Engineer: The target is an archaeal ArnR1-like winged helix-turn-helix domain-containing protein.

Target sequence: MSEPSFSVDASVLIGEGGVKLLIALRMGATTIEEVARLSGLNERVARAKFNTLQELGLVKEKEGRITLSSKGKTILEEVILECLRT

Starting binder: MSKKEKRRRKLREALSFLEDFARRAYESSGYEDVSEEDVREAAKETLLELLEDAASNLSARENYLSDKGEIEKVKEEKKEVEKLIKDLKEL

The two are predicted to dock like this:
Amino acid sequence: MSEPSFSVDASVLIGEGGVKLLIALRMGATTIEEVARLSGLNERVARAKFNTLQELGLVKEKEGRITLSSKGKTILEEVILECLRT
Amino acid sequence: MSKKEKRRRKLREALSFLEDFARRAYESSGYEDVSEEDVREAAKETLLELLEDAASNLSARENYLSDKGEIEKVKEEKKEVEKLIKDLKEL
């Protein structure tokens, strides 16, 4: 059974803080400060998580604003579906 | 507990989690008359959009696959997502 391993691996790789960051961006945050406010993460933690997710290609930064990449959107959807699986 | 009851429980948990984000977003934006109904509606809309996007992505993936076994797995996953969407709309 190899198919679900990608979504499971992604969830383990990005962790709970990473998931919170992706959700904050999906809900309209565009700066690290906004991510911290929406997610409840400490701003320092949010920046560290952003750097990791950026390295993985899940988020991007342009002209001081941060967003989900196409890959980041797909990973978030897969993580959410895994959480909802019965 | 039935599968539908488990799905609804997990949907409510996801909604509660997203409500925290929505509430914080409203508070940071300076809105003063935000009700819990507004917060819940924003969370529900967000989750619905995520599920609908996931279903759309599964449909696109189904069109790209050539292996019948993999196509069947995608079709089964789509059916589960559609059940989640239906149940969410009822909450």

All structures and binding effects here are computed, and none has been measured.

The first design carries R24L, L47Q and L50V. Binder R24 touches target R37 and L38, hydrogen-bonding to the L38 backbone; L47 grazes target I80 and L84; L50 rests against target R26 and L76. What happens?

Analyst: Computed binding drops sharply, leaving the start as the running best. No reliable pose emerges. Losing arginine's hydrogen bond or the leucines' nonpolar surface could be responsible.

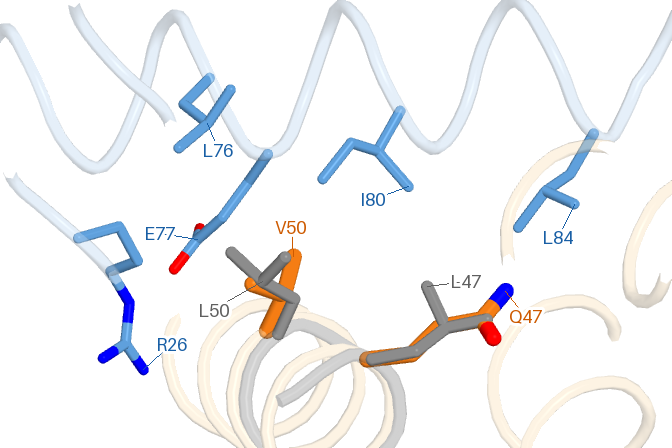
L50V and L47Q near target R26, L76, I80 and L84, with old side chains gray, new ones orange and target residues blue. In every panel, a dashed line is a polar contact in that particular model; the text goes by what most predictions agree on, which may be fewer bonds.

Engineer: What about K10Y and V81F? Binder K10 lies against target L84, and V81 against target L81.

Analyst: They are expected to hurt badly. The binder's placement becomes uncertain, perhaps because one ring or both are too bulky.

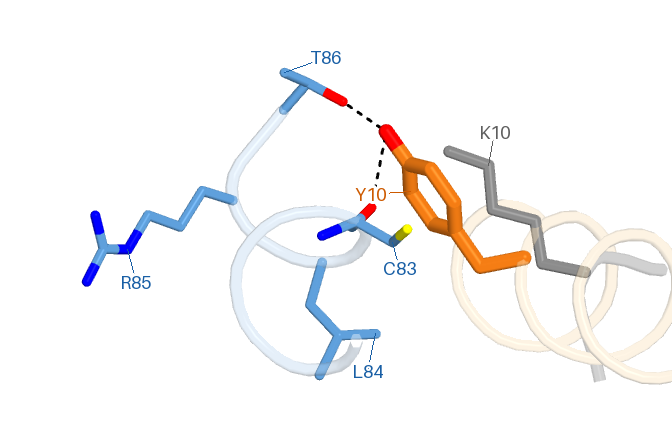
K10Y beside target L84, R85 and T86.

Engineer: And R24G with L50F, changing the contacts with target R37 and L38, and R26 and L76?

Analyst: The pair is predicted to destabilize the complex greatly. F50 keeps leucine's partners and adds target I80, but G24 only brushes target L38. Losing the arginine's hydrogen bond and packing may outweigh that addition.

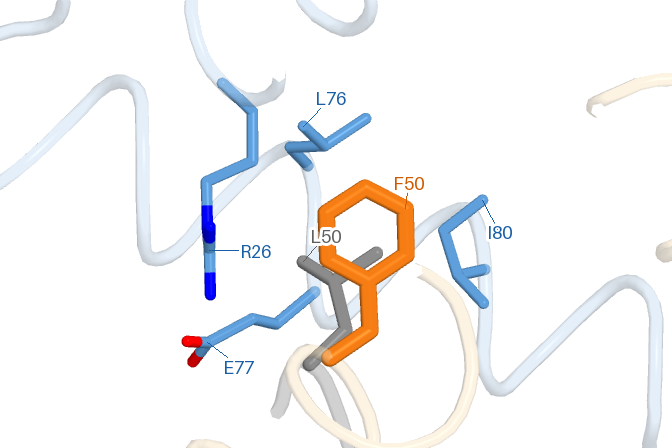
L50F among target R26, L76 and I80.

Engineer: Next are E49D, R61K and V81W. Binder E49 and R61 form salt bridges with target R26 and E3, while V81 touches target L81.

Analyst: Computed binding falls steeply. Both bridges disappear, plausibly because the replacements are shorter, and W81 still meets L81. Which change matters most is unclear.

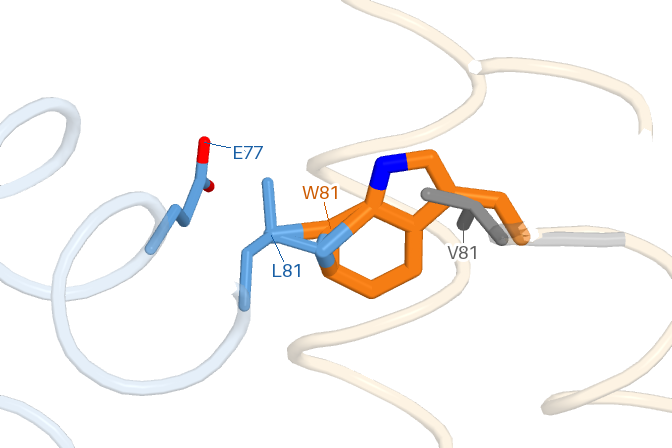
V81W near target E77 and L81.

Engineer: How do F21V and D53Y fare? Binder F21 nestles among target K20, I23, A24, M27, L38 and S39; D53 pairs with target R26, close to the like-charged E77.

Analyst: They are predicted to diminish binding severely, and no dependable pose remains. Valine probably underfills the ring's largely hydrophobic site, while tyrosine cannot form the salt bridge.

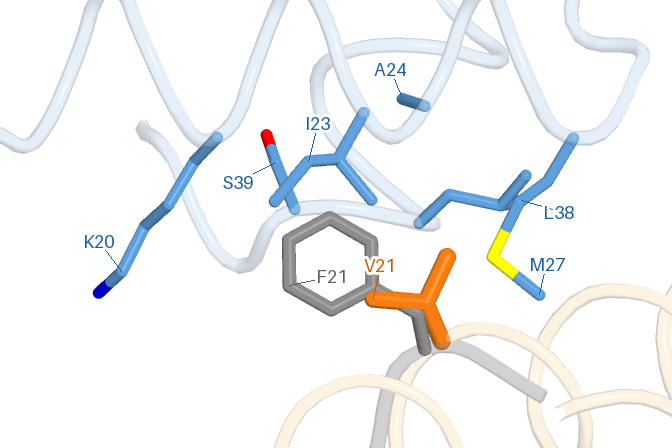
F21V amid target I23, A24, M27 and L38.

Engineer: Suppose F21W goes into that site, with A14D where the binder's alanine skims target L84?

Analyst: That is expected to hurt a great deal. The complex has no trustworthy arrangement; a charge beside leucine or an oversized ring might explain it.

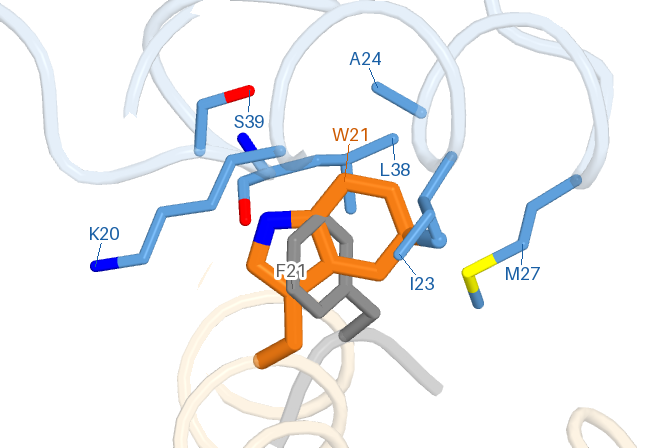
F21W amid target I23, A24, M27 and L38.

Engineer: What of A14K, again by target L84, with L50A at the contact with target R26 and L76?

Analyst: Computed binding goes far down, and the pose is unresolved. Both substitutions make a nonpolar contact less hydrophobic, a possible cause.

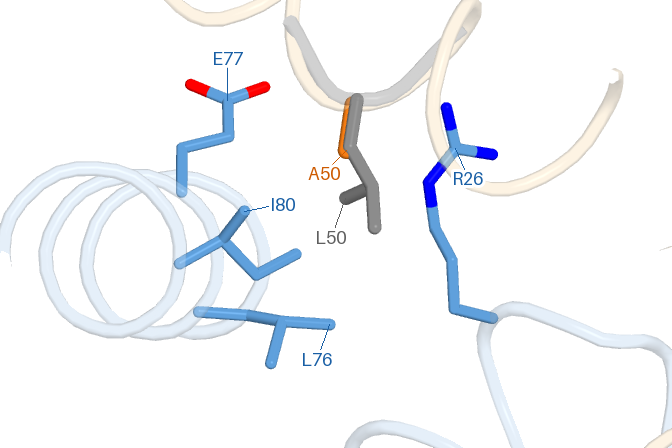
L50A near target R26, L76 and I80.

Engineer: Another design combines R7T, L11W and S28Q. Binder R7 touches target T86, L11 touches target L84, and S28 lightly meets target R37 and L38.

Analyst: It is predicted to destabilize the complex markedly. W11 retains L84 and Q28 leans on L38, but binder residues 6 and 7 lose T86, and R24 loses its hydrogen bond. The first helix may have shifted.

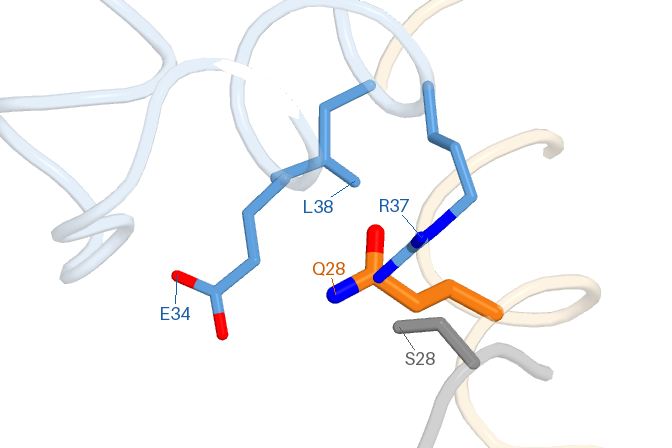
S28Q beside target E34, R37 and L38.

Engineer: And L11Y with L50D, replacing leucines against target L84 and against target R26 and L76?

Analyst: These are expected to hurt considerably, with no credible docking. Aspartate could in principle pair with R26, but burying it beside L76 is probably costly.

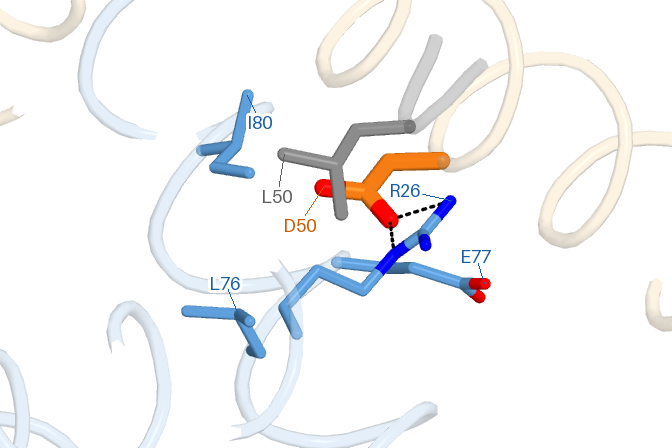
L50D near target R26, L76 and I80.

Engineer: What about K3L and R24M? Binder K3 grazes target T86, and R24 holds target R37 and L38.

Analyst: Computed binding declines sharply. L3 still only grazes T86. M24 touches L38 without the hydrogen bond or R37 contact, and binder A25 loses L38, suggesting that length alone cannot replace arginine.

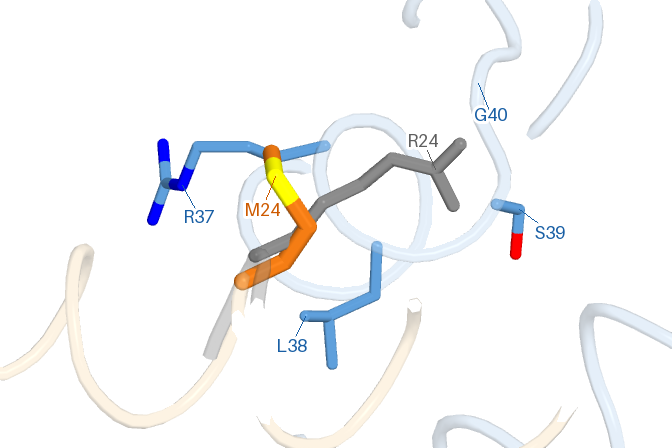
R24M beside target R37, L38 and S39.

Engineer: Then R24E at that spot, with F17W, where the binder's phenylalanine lies on target K20 and I23?

Analyst: The design is predicted to diminish binding greatly. E24 makes no lasting contact, and its carboxylate cannot donate arginine's hydrogen bond. W17 trades target K20 for V19, while binder L18 loses I23.

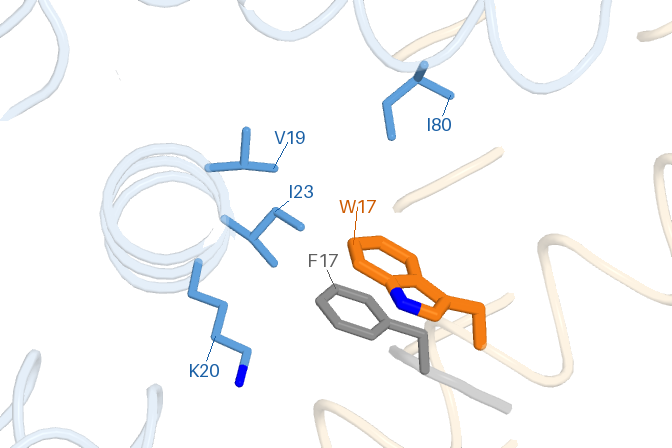
F17W among target V19, K20 and I23.

Engineer: Consider F21Y, A22L and A54E. Binder F21 fills the site around target I23 and L38, A22 skims target M27, and A54 touches target L81.

Analyst: They are expected to hurt severely, and the pose is indeterminate. Each adds bulk, and two bring polar groups to hydrophobic surfaces, so any could be at fault.

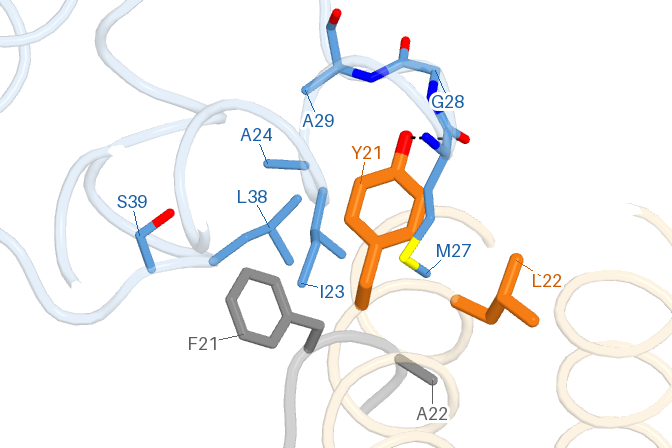
F21Y and A22L near target I23, M27 and L38.

Engineer: How about K10F, A25Q and E49R? The original residues meet target L84, L38 and R26, respectively.

Analyst: Computed binding plunges, with no convincing placement. R49 might repel R26, or glutamine might crowd L38.

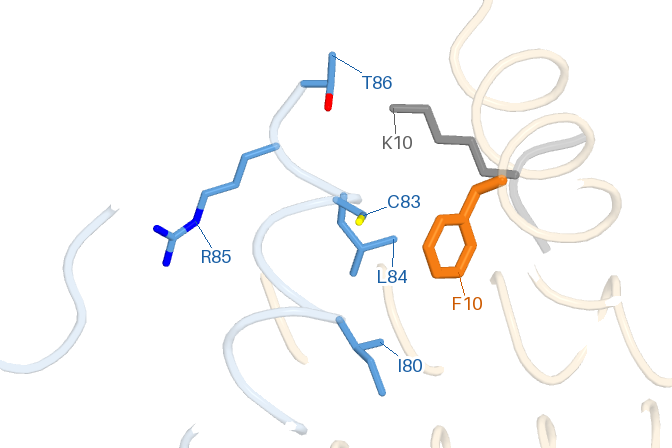
K10F near target C83, L84 and R85.

Engineer: And L47I with E49Q, altering the light touch on target I80 and L84 and the bridge to target R26?

Analyst: They are predicted to diminish binding, though less drastically. Q49 hydrogen-bonds to R26 without the charge pairing, and I47 loses steady contact. Either could contribute.

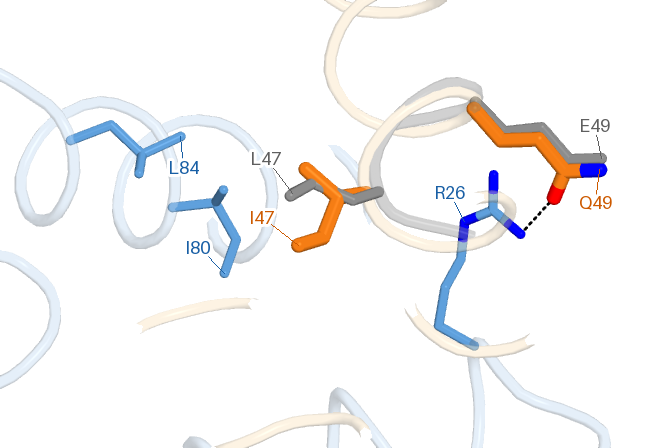
E49Q and L47I near target R26, I80 and L84.

Engineer: What if F21W accompanies R24N, changing both neighbors of target L38?

Analyst: That is predicted to destabilize the complex substantially. W21 keeps most of phenylalanine's partners and hydrogen-bonds to the L38 backbone, while N24 merely skirts target residues 37 to 40. The new bond apparently cannot compensate for what is lost.

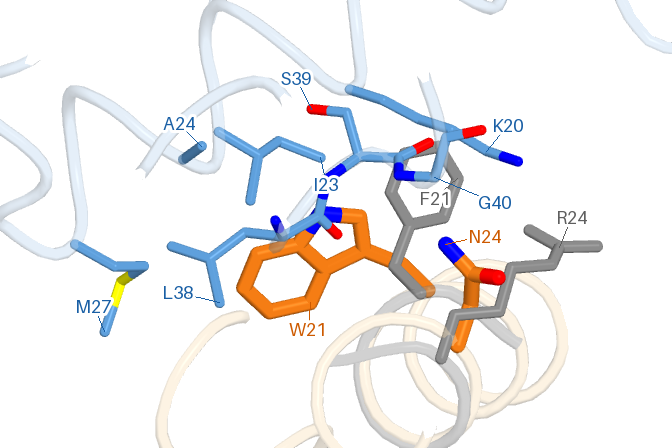
F21W and R24N near target I23, M27 and L38, with the old binder laid onto the new pose.

Engineer: And K6V with A22M? Binder K6 touches target T86, and A22 just reaches target M27.

Analyst: Computed binding goes down heavily. V6 keeps T86 and M22 presses on M27, but binder T46 loses M27 and R24 loses target R37. Methionine may displace existing packing.

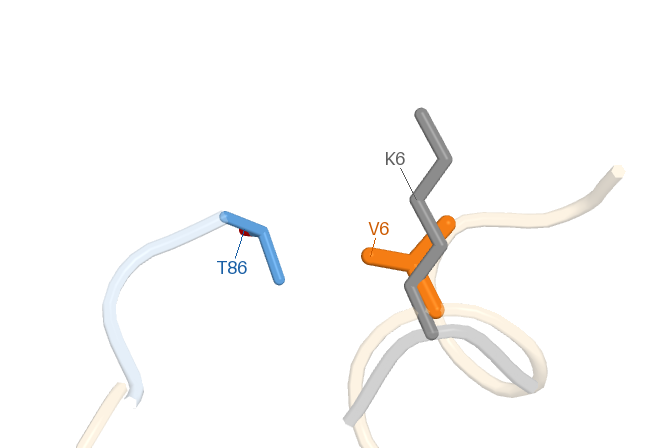
K6V beside target T86.

Engineer: What about S28M and E49G? Binder S28 brushes target R37 and L38, and E49 bridges to target R26.

Analyst: The pair is predicted to boost binding, and becomes the running best. M28 lies across target E34, R37 and L38, and binder L50 gains target I80. G49 hardly reaches R26, so that bridge is dispensable here and may not explain the earlier declines. Methionine's flexible, nonpolar chain plausibly helps, though neither substitution appears alone.

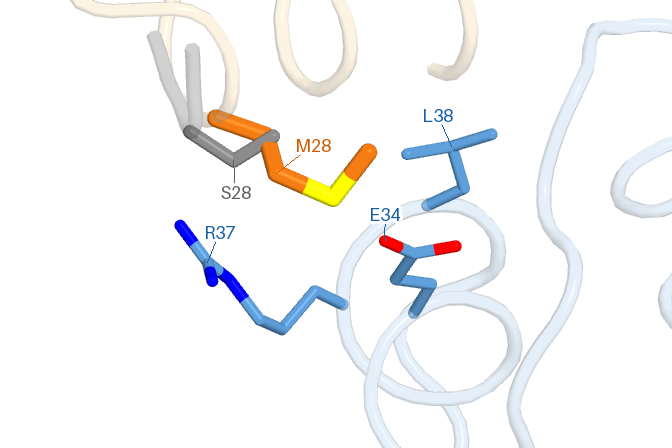
S28M against target E34, R37 and L38.

Engineer: On that background, what do K6Y, R7F and D53W do? Binder K6 and R7 touch target T86; D53 bridges to target R26, near E77.

Analyst: They are expected to hurt greatly, so the running best stands. Y6 hydrogen-bonds to the backbone of target R85 and T86, and W53 to target E77. However, the R26 bridge goes, F7 makes only glancing contacts, and binder F17 and L84 lose target K20 and L84, respectively. Those losses may dominate.

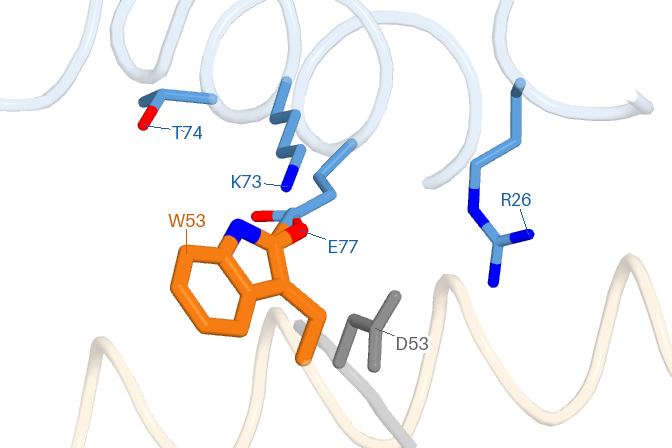
D53W among target R26, K73 and E77.

Engineer: And L50I, N57R and V81A on the running best? Binder L50 touches target R26, L76 and I80; N57 hydrogen-bonds to target E77; V81 meets target L81.

Analyst: Computed binding goes up, and all three are kept. R57 forms salt bridges with target E77 and E78 and rests on T74. I50 exchanges L76 for E77, A81 scarcely touches L81, and binder K10 gains a hydrogen bond to the target R85 backbone. Arginine's fit to the acidic patch is a likely contributor, but is not isolated.

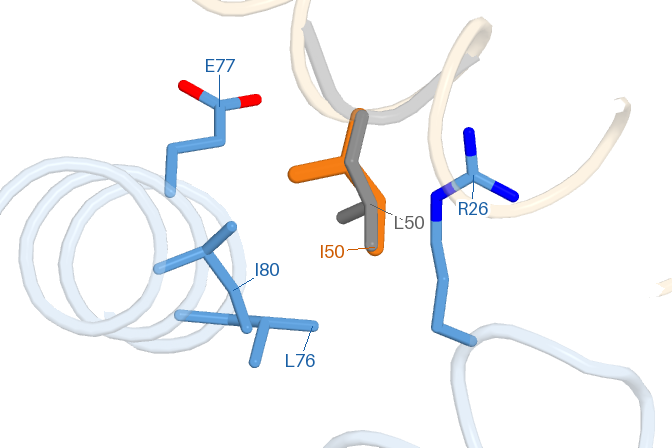
L50I among target R26, L76, E77 and I80.

Engineer: Which design is best overall?

Analyst: That one, with S28M, E49G, L50I, N57R and V81A. It is predicted to bind better than the start, with a confidently modelled interface.

Final binder: MSKKEKRRRKLREALSFLEDFARRAYEMSGYEDVSEEDVREAAKETLLGILEDAASRLSARENYLSDKGEIEKVKEEKKEAEKLIKDLKEL

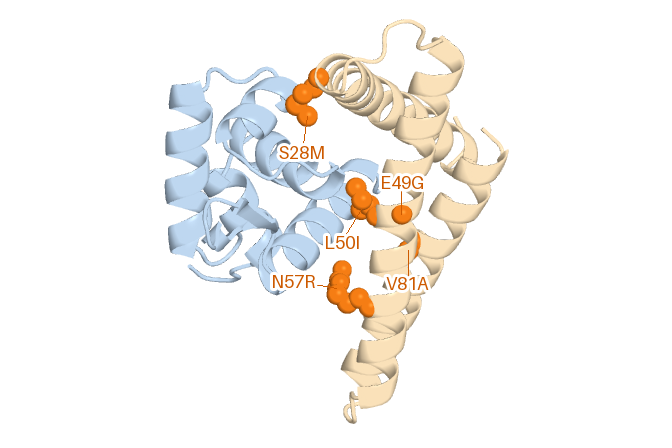
The final complex, target pale blue and binder pale orange, with side chains that differ from the start as orange spheres.

Engineer: What does this target want from a binder?

Analyst: The predictions favor a hydrophobic face on the first helix: F17, L18 and F21 around target I23, and small A25 and longer M28 against target L38, with R24 bonding to its backbone. Binder K10, L11 and L84 cover target L84, while K6 and R7 meet target T86. On the second helix, they favor a medium-sized aliphatic residue at 50, aspartate at 53 for target R26 and K73, and arginine at 57 for target E77 and E78.

They disfavor replacing F21 or R24, putting charges at 14, 50 or 54, and adding bulk at 10, 11, 22 or 81. Because substitutions always come in groups, each preference remains an inference.